The target is a Clp ATPase C-terminal domain-containing protein from Agromyces: MRPEFLNRIDEIVLFQKLGASELSQIVRLMLGATATRLAAREVTFEVTDAAVVLLAELGYEPEYGARPLRRVIQREIDDRISDLFVSGALGDGEGVKVDAADGAFVVVPVPRATVELAAAA

The starting binder is a nanobody of 119 residues: QVQLVESGGGLVQAGGSLRLSCAASGSISPDSNNGWYRQAPGKQRELVAAINRGGYTDYADSVKGRFTISRDNAKNTVYLQMNSLKPGDTAVYYCNLIEFADDSFEGYWGQGTQVTVSS

This is the structural model for those sequences.
Amino acid sequence: MRPEFLNRIDEIVLFQKLGASELSQIVRLMLGATATRLAAREVTFEVTDAAVVLLAELGYEPEYGARPLRRVIQREIDDRISDLFVSGALGDGEGVKVDAADGAFVVVPVPRATVELAAAA
Amino acid sequence: QVQLVESGGGLVQAGGSLRLSCAASGSISPDSNNGWYRQAPGKQRELVAAINRGGYTDYADSVKGRFTISRDNAKNTVYLQMNSLKPGDTAVYYCNLIEFADDSFEGYWGQGTQVTVSS
Repeated sequence: MRPEFLNRIDEIVLFQKLGASELSQIVRLMLGATATRLAAREVTFEVTDAAVVLLAELGYEPEYGARPLRRVIQREIDDRISDLFVSGALGDGEGVKVDAADGAFVVVPVPRATVELAAAA
Repeated sequence: QVQLVESGGGLVQAGGSLRLSCAASGSISPDSNNGWYRQAPGKQRELVAAINRGGYTDYADSVKGRFTISRDNAKNTVYLQMNSLKPGDTAVYYCNLIEFADDSFEGYWGQGTQVTVSS
């Protein structure tokens, strides 16, 4: 849809399709609510590039806007973090890391000692 | 419709600082965020920093600790403070605004401002 030689009309067409960088921007900033809730408990929040790409792949459906992406974040990130708190695997002052491997999210706690070592670097 | 205008680019020696501004005009959705991107000759455009309306920020690894994104909601302006500049930071810098509603995504881009860092 985007010929190399189109003029300012390209900007309108581009608004209908987002590139990988814009999707990463959306995903990372939509996770801001999660990051804010975790920061209130002094829990660090790390999300790898692989997890961001997978969130975009599973949640970006341009015909349906942001709704599928919000749902994937709720199910695969927010709910899993909540489960870690409920089980006691994650506590205040620790960290959580969201990664992706083999087409699946990996949500794991990060011990306080590891968090303090990273902050000292 | 939103219009974005960048300013503050220029020539600076390595180790120096610049502050970029991105002023937005028009109607802005509350479901939105801003980013600064850069594109060096022969390279792909890359995200440098981004900020949401609540102040949550994200940075590329290559600029963490040196660049700071901020916003002034009263002026509808987003800033990029760039410190400890290196020749590798030379690029055209673009600001954007992305609106993400439940049923749409819309992106707006500025025209860009040149930053040149000499050794």

Numbering runs sequentially along each chain, without an antibody scheme. The site has a helical face, spanning target Ser21 to Ala35, and a second stretch from target Tyr60 to Arg70. The binder meets the helix with its framework and all three complementarity-determining regions (CDRs), while CDR3 also reaches the second stretch. Every structure and binding outcome here comes from computation rather than experiment.

Each mutant is built on the best design so far, called the current lead. Residues belong to the binder unless marked as the target's.

With p.Ser104Glu and p.Tyr108Ile, the binder is predicted to grip the target worse. In CDR3, Ser104 only grazes target Gly65 and Ala66, and Tyr108 makes no lasting contact. Glutamate may fit poorly so near the target backbone, but the mutant has no reliable pose to confirm this. Both swaps are dropped.

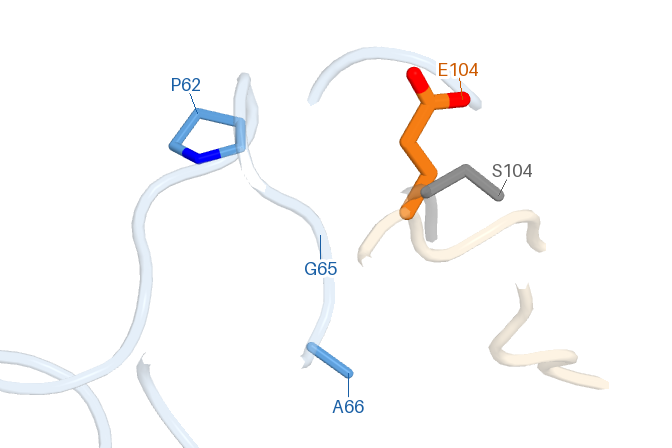
The swap p.Ser104Glu is overlaid on the earlier pose, with the old side chain gray, the new one orange, and target Pro62, Gly65 and Ala66 blue. Each close-up shows one of several predicted models, with close polar atoms joined by dashes; the text follows the consensus of the predictions, so the two can differ.

According to the structural model, p.Asn52Trp with p.Phe100Glu greatly decreases binding. Asn52 in CDR2 rests on target Leu29, and Phe100 in CDR3 on target Met30. The mutant cannot be placed with confidence. Either added bulk or a charge against this hydrophobic surface could be responsible.

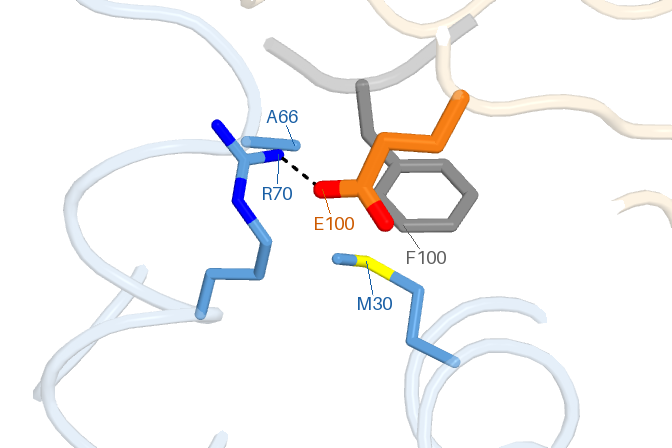
The swap p.Phe100Glu is shown with target Met30, Ala66 and Arg70.

Checked in silico, p.Asp58Thr with p.Asp103Glu looks like an upgrade. Thr58 in CDR2 still lies against target Arg28 but gives up aspartate's salt bridge. In CDR3, the longer Glu103 brushes target Glu63 as well as Tyr64 and Gly65. These contacts do not readily explain the gain. The mutant becomes the current lead.

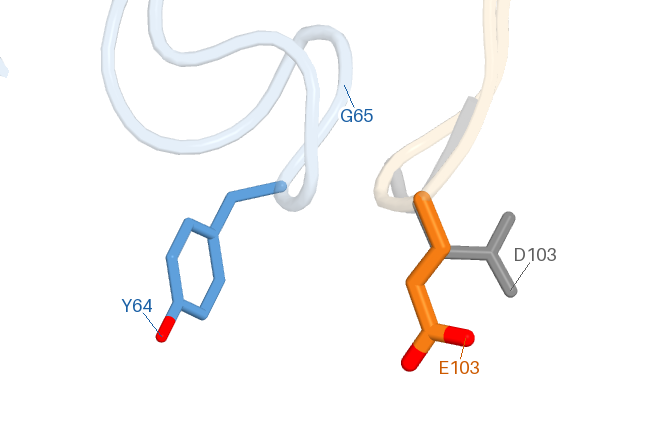
The swap p.Asp103Glu is shown with target Tyr64 and Gly65.

Carrying p.Phe105Leu, the binder is expected to bind less readily. The CDR3 ring of Phe105 nestles among target Leu18, Ile26, Tyr60, Gly65 and Ala66, whereas leucine retains only target Tyr60. The smaller side chain probably cannot span this pocket as well, and phenylalanine stays.

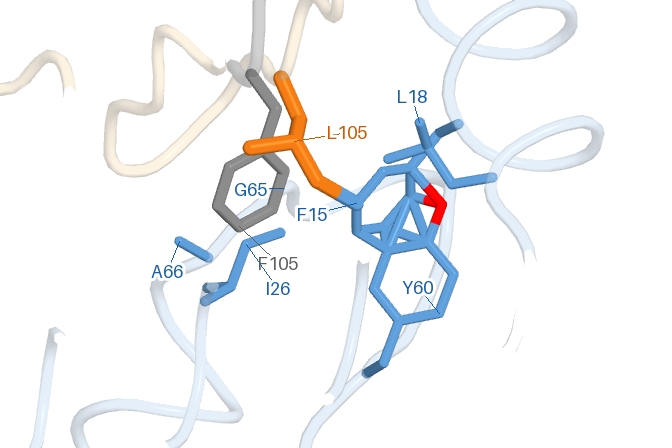
The swap p.Phe105Leu is shown among target Leu18, Ile26, Tyr60, Gly65 and Ala66.

The predicted effect of p.Ala101Leu with p.Asp102Glu on binding is about neutral. In CDR3, position 101 loses its backbone hydrogen bond to target Ala66, and position 102 its salt bridge to target Arg70, leaving only glancing contacts. Asp31 in CDR1 now pairs with that arginine, which may compensate. The current lead is unchanged.

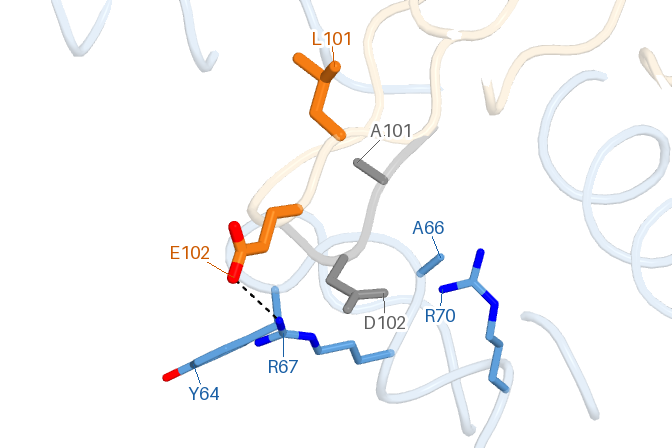
The swaps p.Ala101Leu and p.Asp102Glu are shown with target Tyr64, Ala66, Arg67 and Arg70.

With the current lead as the baseline, p.Ala50Val with p.Glu103Leu sharply lowers predicted affinity. Ala50 in CDR2 sits against target Gln25 and Leu29, while Glu103 skims target Glu63 to Gly65. No dependable pose emerges. Branched valine may crowd the helix, or leucine may suit the polar rim poorly.

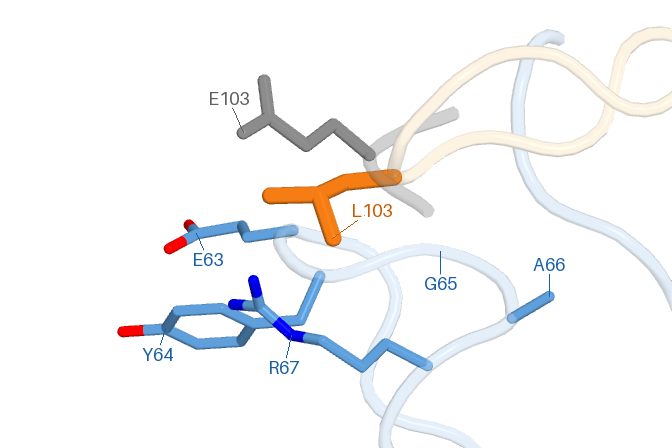
The swap p.Glu103Leu is overlaid on the earlier pose beside target Glu63 to Arg67.

With p.Tyr56Val and p.Phe100Leu, the modelled binder grips the target far worse. Tyr56 in CDR2 covers target Leu29, Gly32 and Ala35, a shallow surface suited to a flat ring, and valine loses those contacts. Leu100 keeps target Ala66 but not Met30. The binder shifts, and framework Tyr37 loses its hydrogen bond to the backbone of target Ser21. Losing the ring at position 56 is a plausible cause, though it is not isolated.

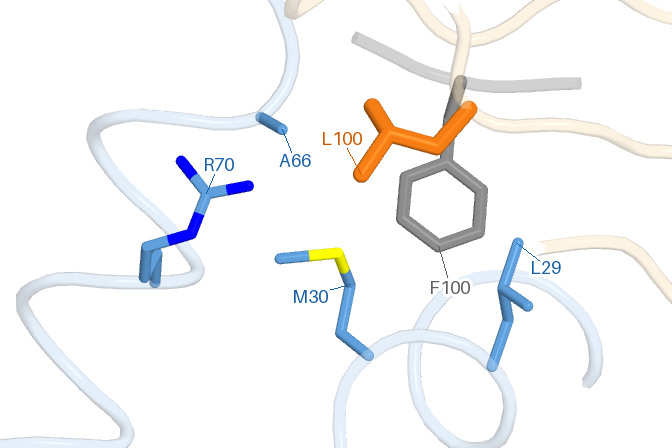
The swap p.Phe100Leu is shown with target Leu29, Met30, Ala66 and Arg70.

In the structural model, p.Phe100Gly with p.Asp102Glu decreases binding severely. Phe100 leans on target Met30 and Ala66, while Asp102 touches target Arg67 and pairs with target Arg70. Glycine removes the side chain and may loosen CDR3, but the mutant's position is too uncertain to show what happens.

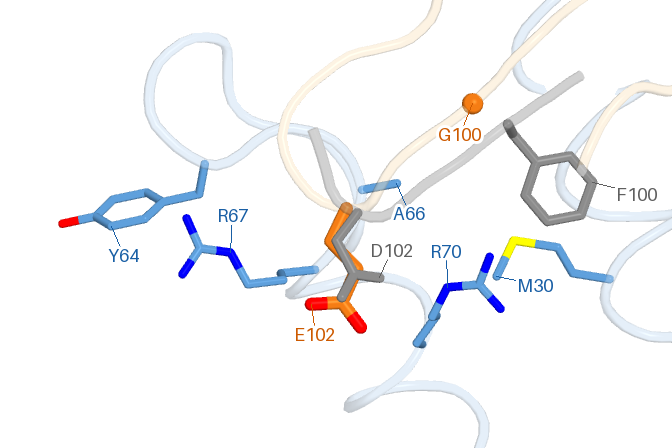
The swaps p.Phe100Gly and p.Asp102Glu are shown with target Met30, Ala66, Arg67 and Arg70.

Tested in silico, p.Gly35Asn with p.Ser104Ala looks like a major downgrade. Gly35 in CDR1 lies just within reach of target Gln25, as Ser104 does of target Gly65. The mutant finds no convincing pose. A side chain at position 35 might disturb the hydrogen bonding around target Gln25, although the serine swap could also contribute.

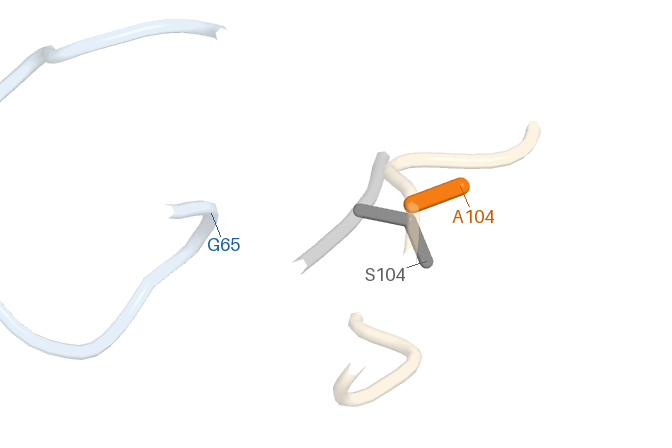
The swap p.Ser104Ala is overlaid on the earlier pose beside target Gly65.

Given p.Ser104Asp and p.Phe105Leu, the binder is predicted to bind much less readily. Asp104 makes no stable contact, while Leu105 holds most of the pocket but loses target Gly65. The bonds from Ala101 to target Ala66 and from Asp102 to target Arg70 also disappear. Since leucine alone is already unfavorable, aspartate plausibly adds to the cost.

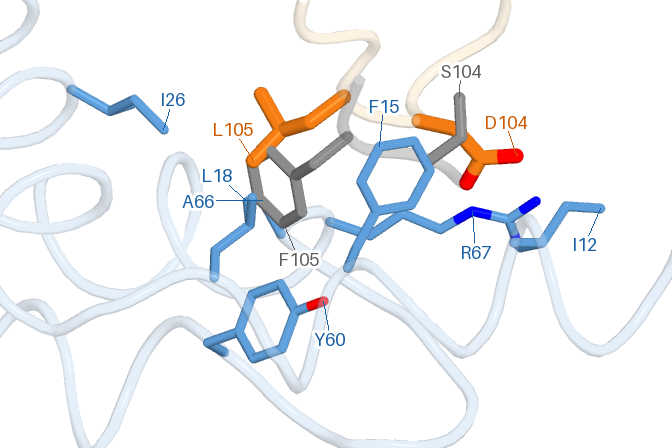
The swaps p.Ser104Asp and p.Phe105Leu are shown with target Leu18, Ile26, Tyr60, Ala66 and Arg67.

The computed effect of p.Thr58Gln on binding is negative. Glutamine still rests on target Arg28, but elsewhere Ile98 loses target Gln25 and Phe105 loses target Leu18. The longer side chain may subtly alter how the binder sits. Threonine stays.

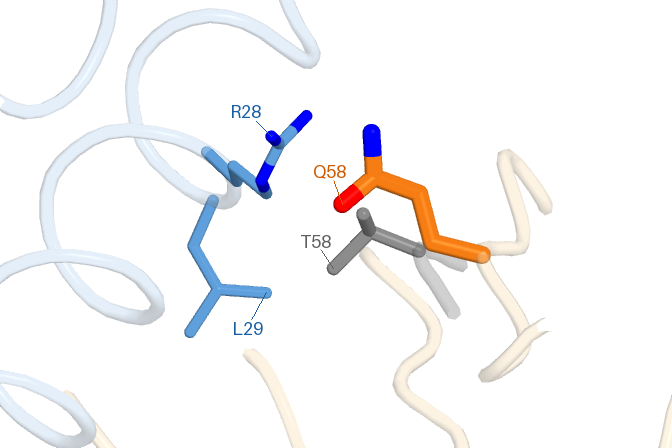
The swap p.Thr58Gln is shown with target Arg28 and Leu29.

Relative to the current lead, p.Tyr56Trp with p.Ile98Val greatly lowers predicted affinity. Tyr56 lies across target Leu29, Gly32 and Ala35, and Ile98 in CDR3 fits among target Glu22, Gln25 and Ile26. One side chain facing the helix thus grows while another shrinks. The mutant has no trustworthy pose, and the two effects cannot be separated here.

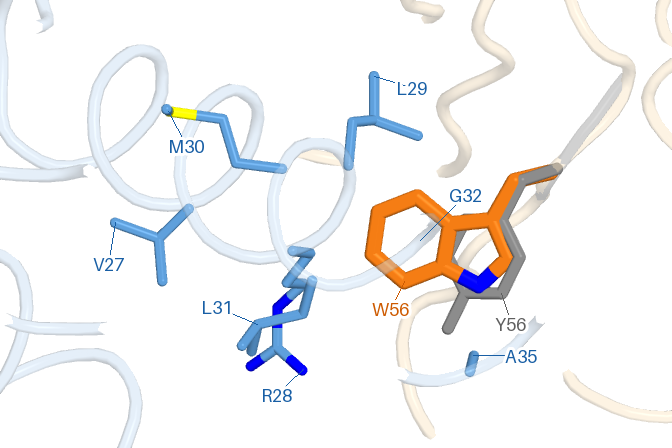
The swap p.Tyr56Trp is overlaid on the earlier pose near target Arg28, Leu29, Gly32 and Ala35.

With p.Ser32Asn, the binder is predicted to grip the target better. Neither residue at this CDR1 position holds a steady contact, and the mutant even loses the Ala101 hydrogen bond to target Ala66 and the Asp102 salt bridge to target Arg70. The contacts leave the gain unexplained. Asn32 joins the current lead.

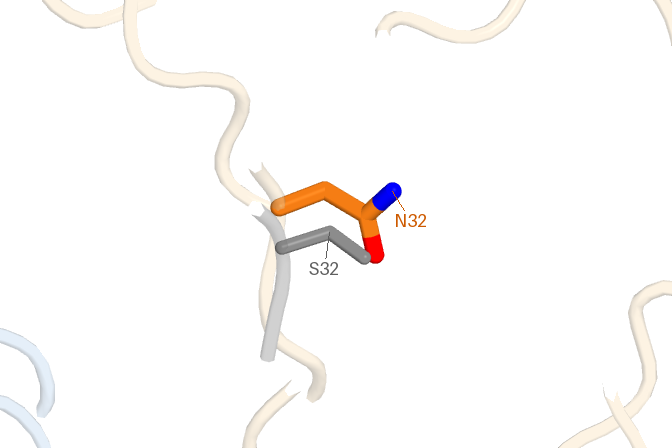
The swap p.Ser32Asn is shown with no target residue near enough to draw.

According to the model, p.Ile98Val greatly decreases binding. Isoleucine sits against target Glu22, Gln25 and Ile26, and with valine the binder has no reliable placement. Valine is just one carbon smaller, which suggests that this spot on the helix needs to be filled precisely. This swap alone could account for the earlier loss alongside p.Tyr56Trp, so the effect of tryptophan remains unknown.

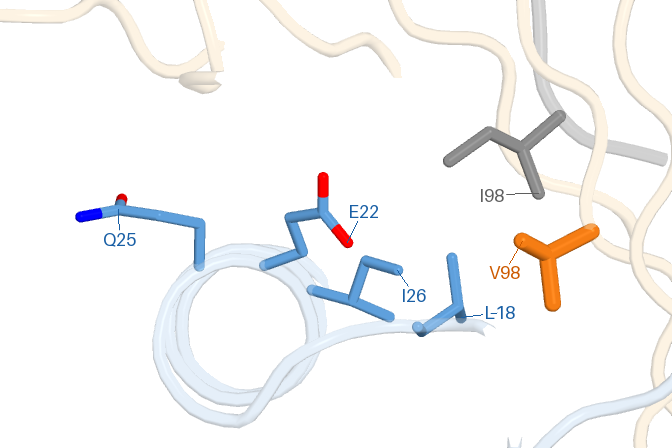
The swap p.Ile98Val is shown with target Leu18, Glu22, Gln25 and Ile26.

Examined in silico, p.Gly54Asn with p.Phe100Leu looks like an upgrade. Position 54 in CDR2 has no lasting contact before or after. Phe100 touches target Ile26 and Met30 in the current lead, and leucine keeps only the former, but Ala101 and Asp102 regain their bonds to target Ala66 and Arg70. Leucine may let CDR3 settle better when Tyr56 is in place, although Asn54 could matter too. Both swaps are carried forward.

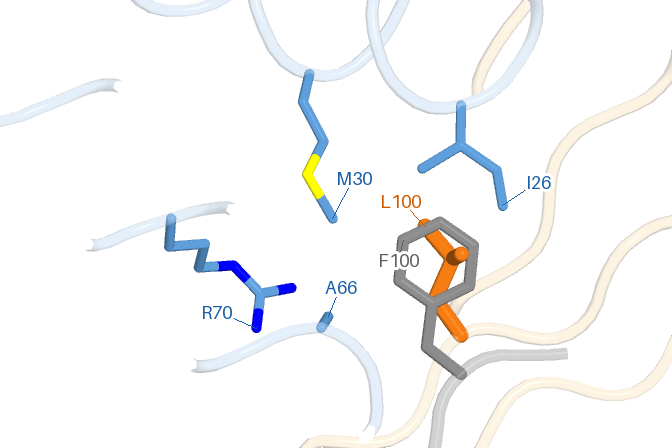
The swap p.Phe100Leu is shown with target Ile26, Met30, Ala66 and Arg70.

Bearing p.Ile98Val and p.Asp102Gly, the binder is expected to bind far less readily. The swaps trim the side chain lying against target Glu22, Gln25 and Ile26 and remove a charged partner of target Arg70. No credible pose results. Valine was already costly by itself, so the loss says little about glycine.

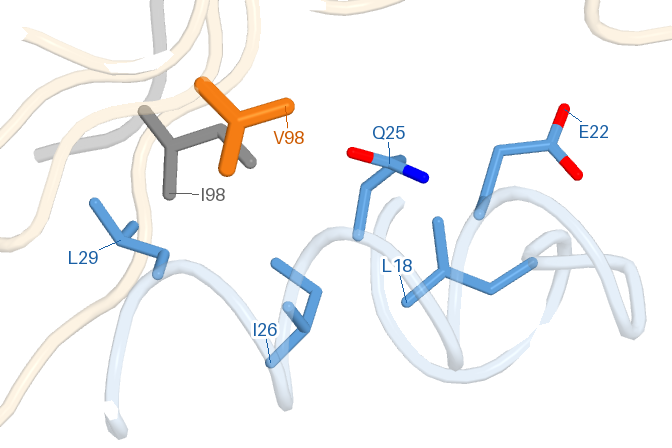
The swap p.Ile98Val is shown with target Leu18, Glu22, Gln25, Ile26 and Leu29.

The predicted effect of p.Asp31Ile with p.Ile98Val on binding is strongly negative. Asp31 forms a salt bridge with target Arg70 that isoleucine cannot make, and position 98 again offers less bulk to the helix. The mutant's placement is uncertain, and valine may be enough to explain the result.

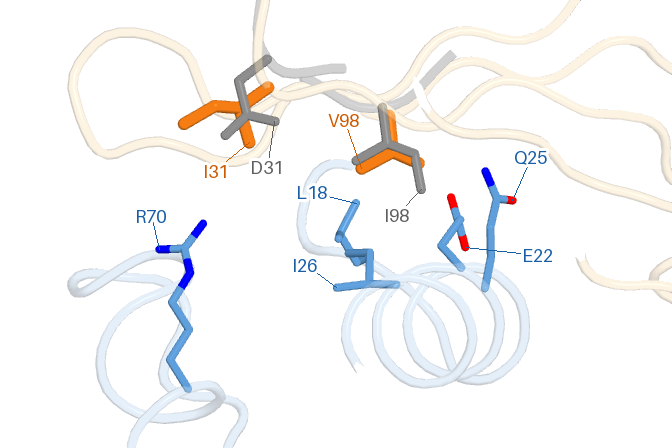
The swaps p.Asp31Ile and p.Ile98Val are overlaid on the earlier pose with target Glu22, Gln25, Ile26 and Arg70.

Against the current lead, p.Ala50Gly with p.Ile98Tyr steeply lowers computed affinity. Glycine removes the methyl group resting on target Gln25 and Leu29, while tyrosine puts a large ring where isoleucine fits among target Glu22, Gln25 and Ile26. A gap at one position or crowding at the other could be responsible, but there is no dependable pose to tell which.

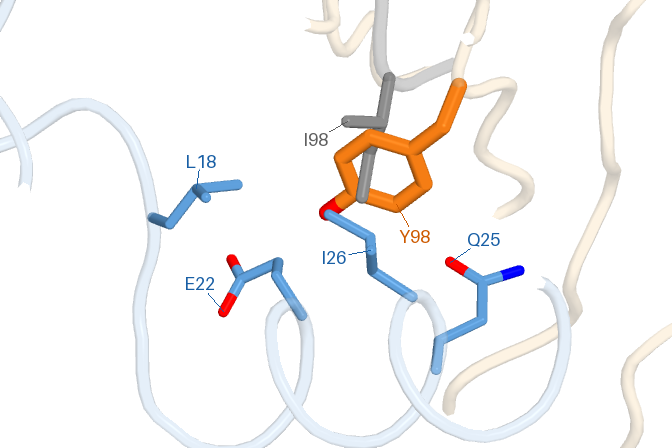
The swap p.Ile98Tyr is shown with target Leu18, Glu22, Gln25 and Ile26.

With p.Asp31Ile and p.Arg53Val, the binder is predicted to grip the target far worse. Position 31 trades its salt bridge with target Arg70 for a faint touch on target Leu29, and position 53 in CDR2 has no stable contact either way. The binder moves, so that Ala50 loses target Gln25 and Leu29, and Tyr56 loses target Leu29. The missing salt bridge is a plausible cause, though Arg53 could also help shape CDR2. Neither swap is kept.

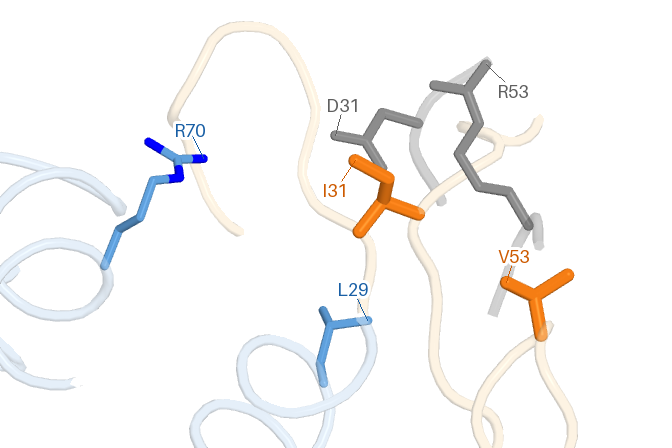
The swaps p.Asp31Ile and p.Arg53Val are shown with target Leu29 and Arg70.

The best design overall carries p.Ser32Asn, p.Gly54Asn, p.Asp58Thr, p.Phe100Leu and p.Asp103Glu. It is predicted to bind far better than the starting nanobody, with moderate confidence in the modelled interface.

Its sequence is: QVQLVESGGGLVQAGGSLRLSCAASGSISPDNNNGWYRQAPGKQRELVAAINRNGYTTYADSVKGRFTISRDNAKNTVYLQMNSLKPGDTAVYYCNLIELADESFEGYWGQGTQVTVSS

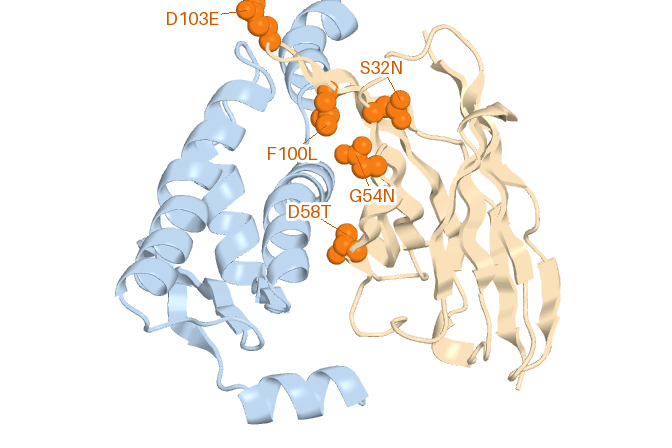
The final complex is shown with the target pale blue, the binder pale orange, and the side chains that differ from the start as orange spheres.

The predictions favor a binder that fits the target helix closely. The clearest preferences, each tested by a single swap, are isoleucine at 98 against target Glu22, Gln25 and Ile26, a phenylalanine ring at 105 in the pocket around target Leu18 and Tyr60, and threonine over glutamine at 58 beside target Arg28. Asn32 is also favored, for no evident reason at the interface. Paired swaps suggest keeping the flat ring of Tyr56, the small Gly35, Ala50 and Ser104, and a hydrophobic residue at 100.

Polar contacts surround this core in the final model. Asn33, Tyr37 and Asn96 form hydrogen bonds with target Gln25, Trp109 with target Glu22, and the Ala101 backbone with target Ala66. Acidic side chains meet the second stretch, with Asp31 and Asp102 on target Arg70 and Glu103 on target Arg67. The predictions argue most directly against shrinking Ile98 or Phe105 and, less certainly, against removing the charge at 31 or placing an acid at 100 or 104.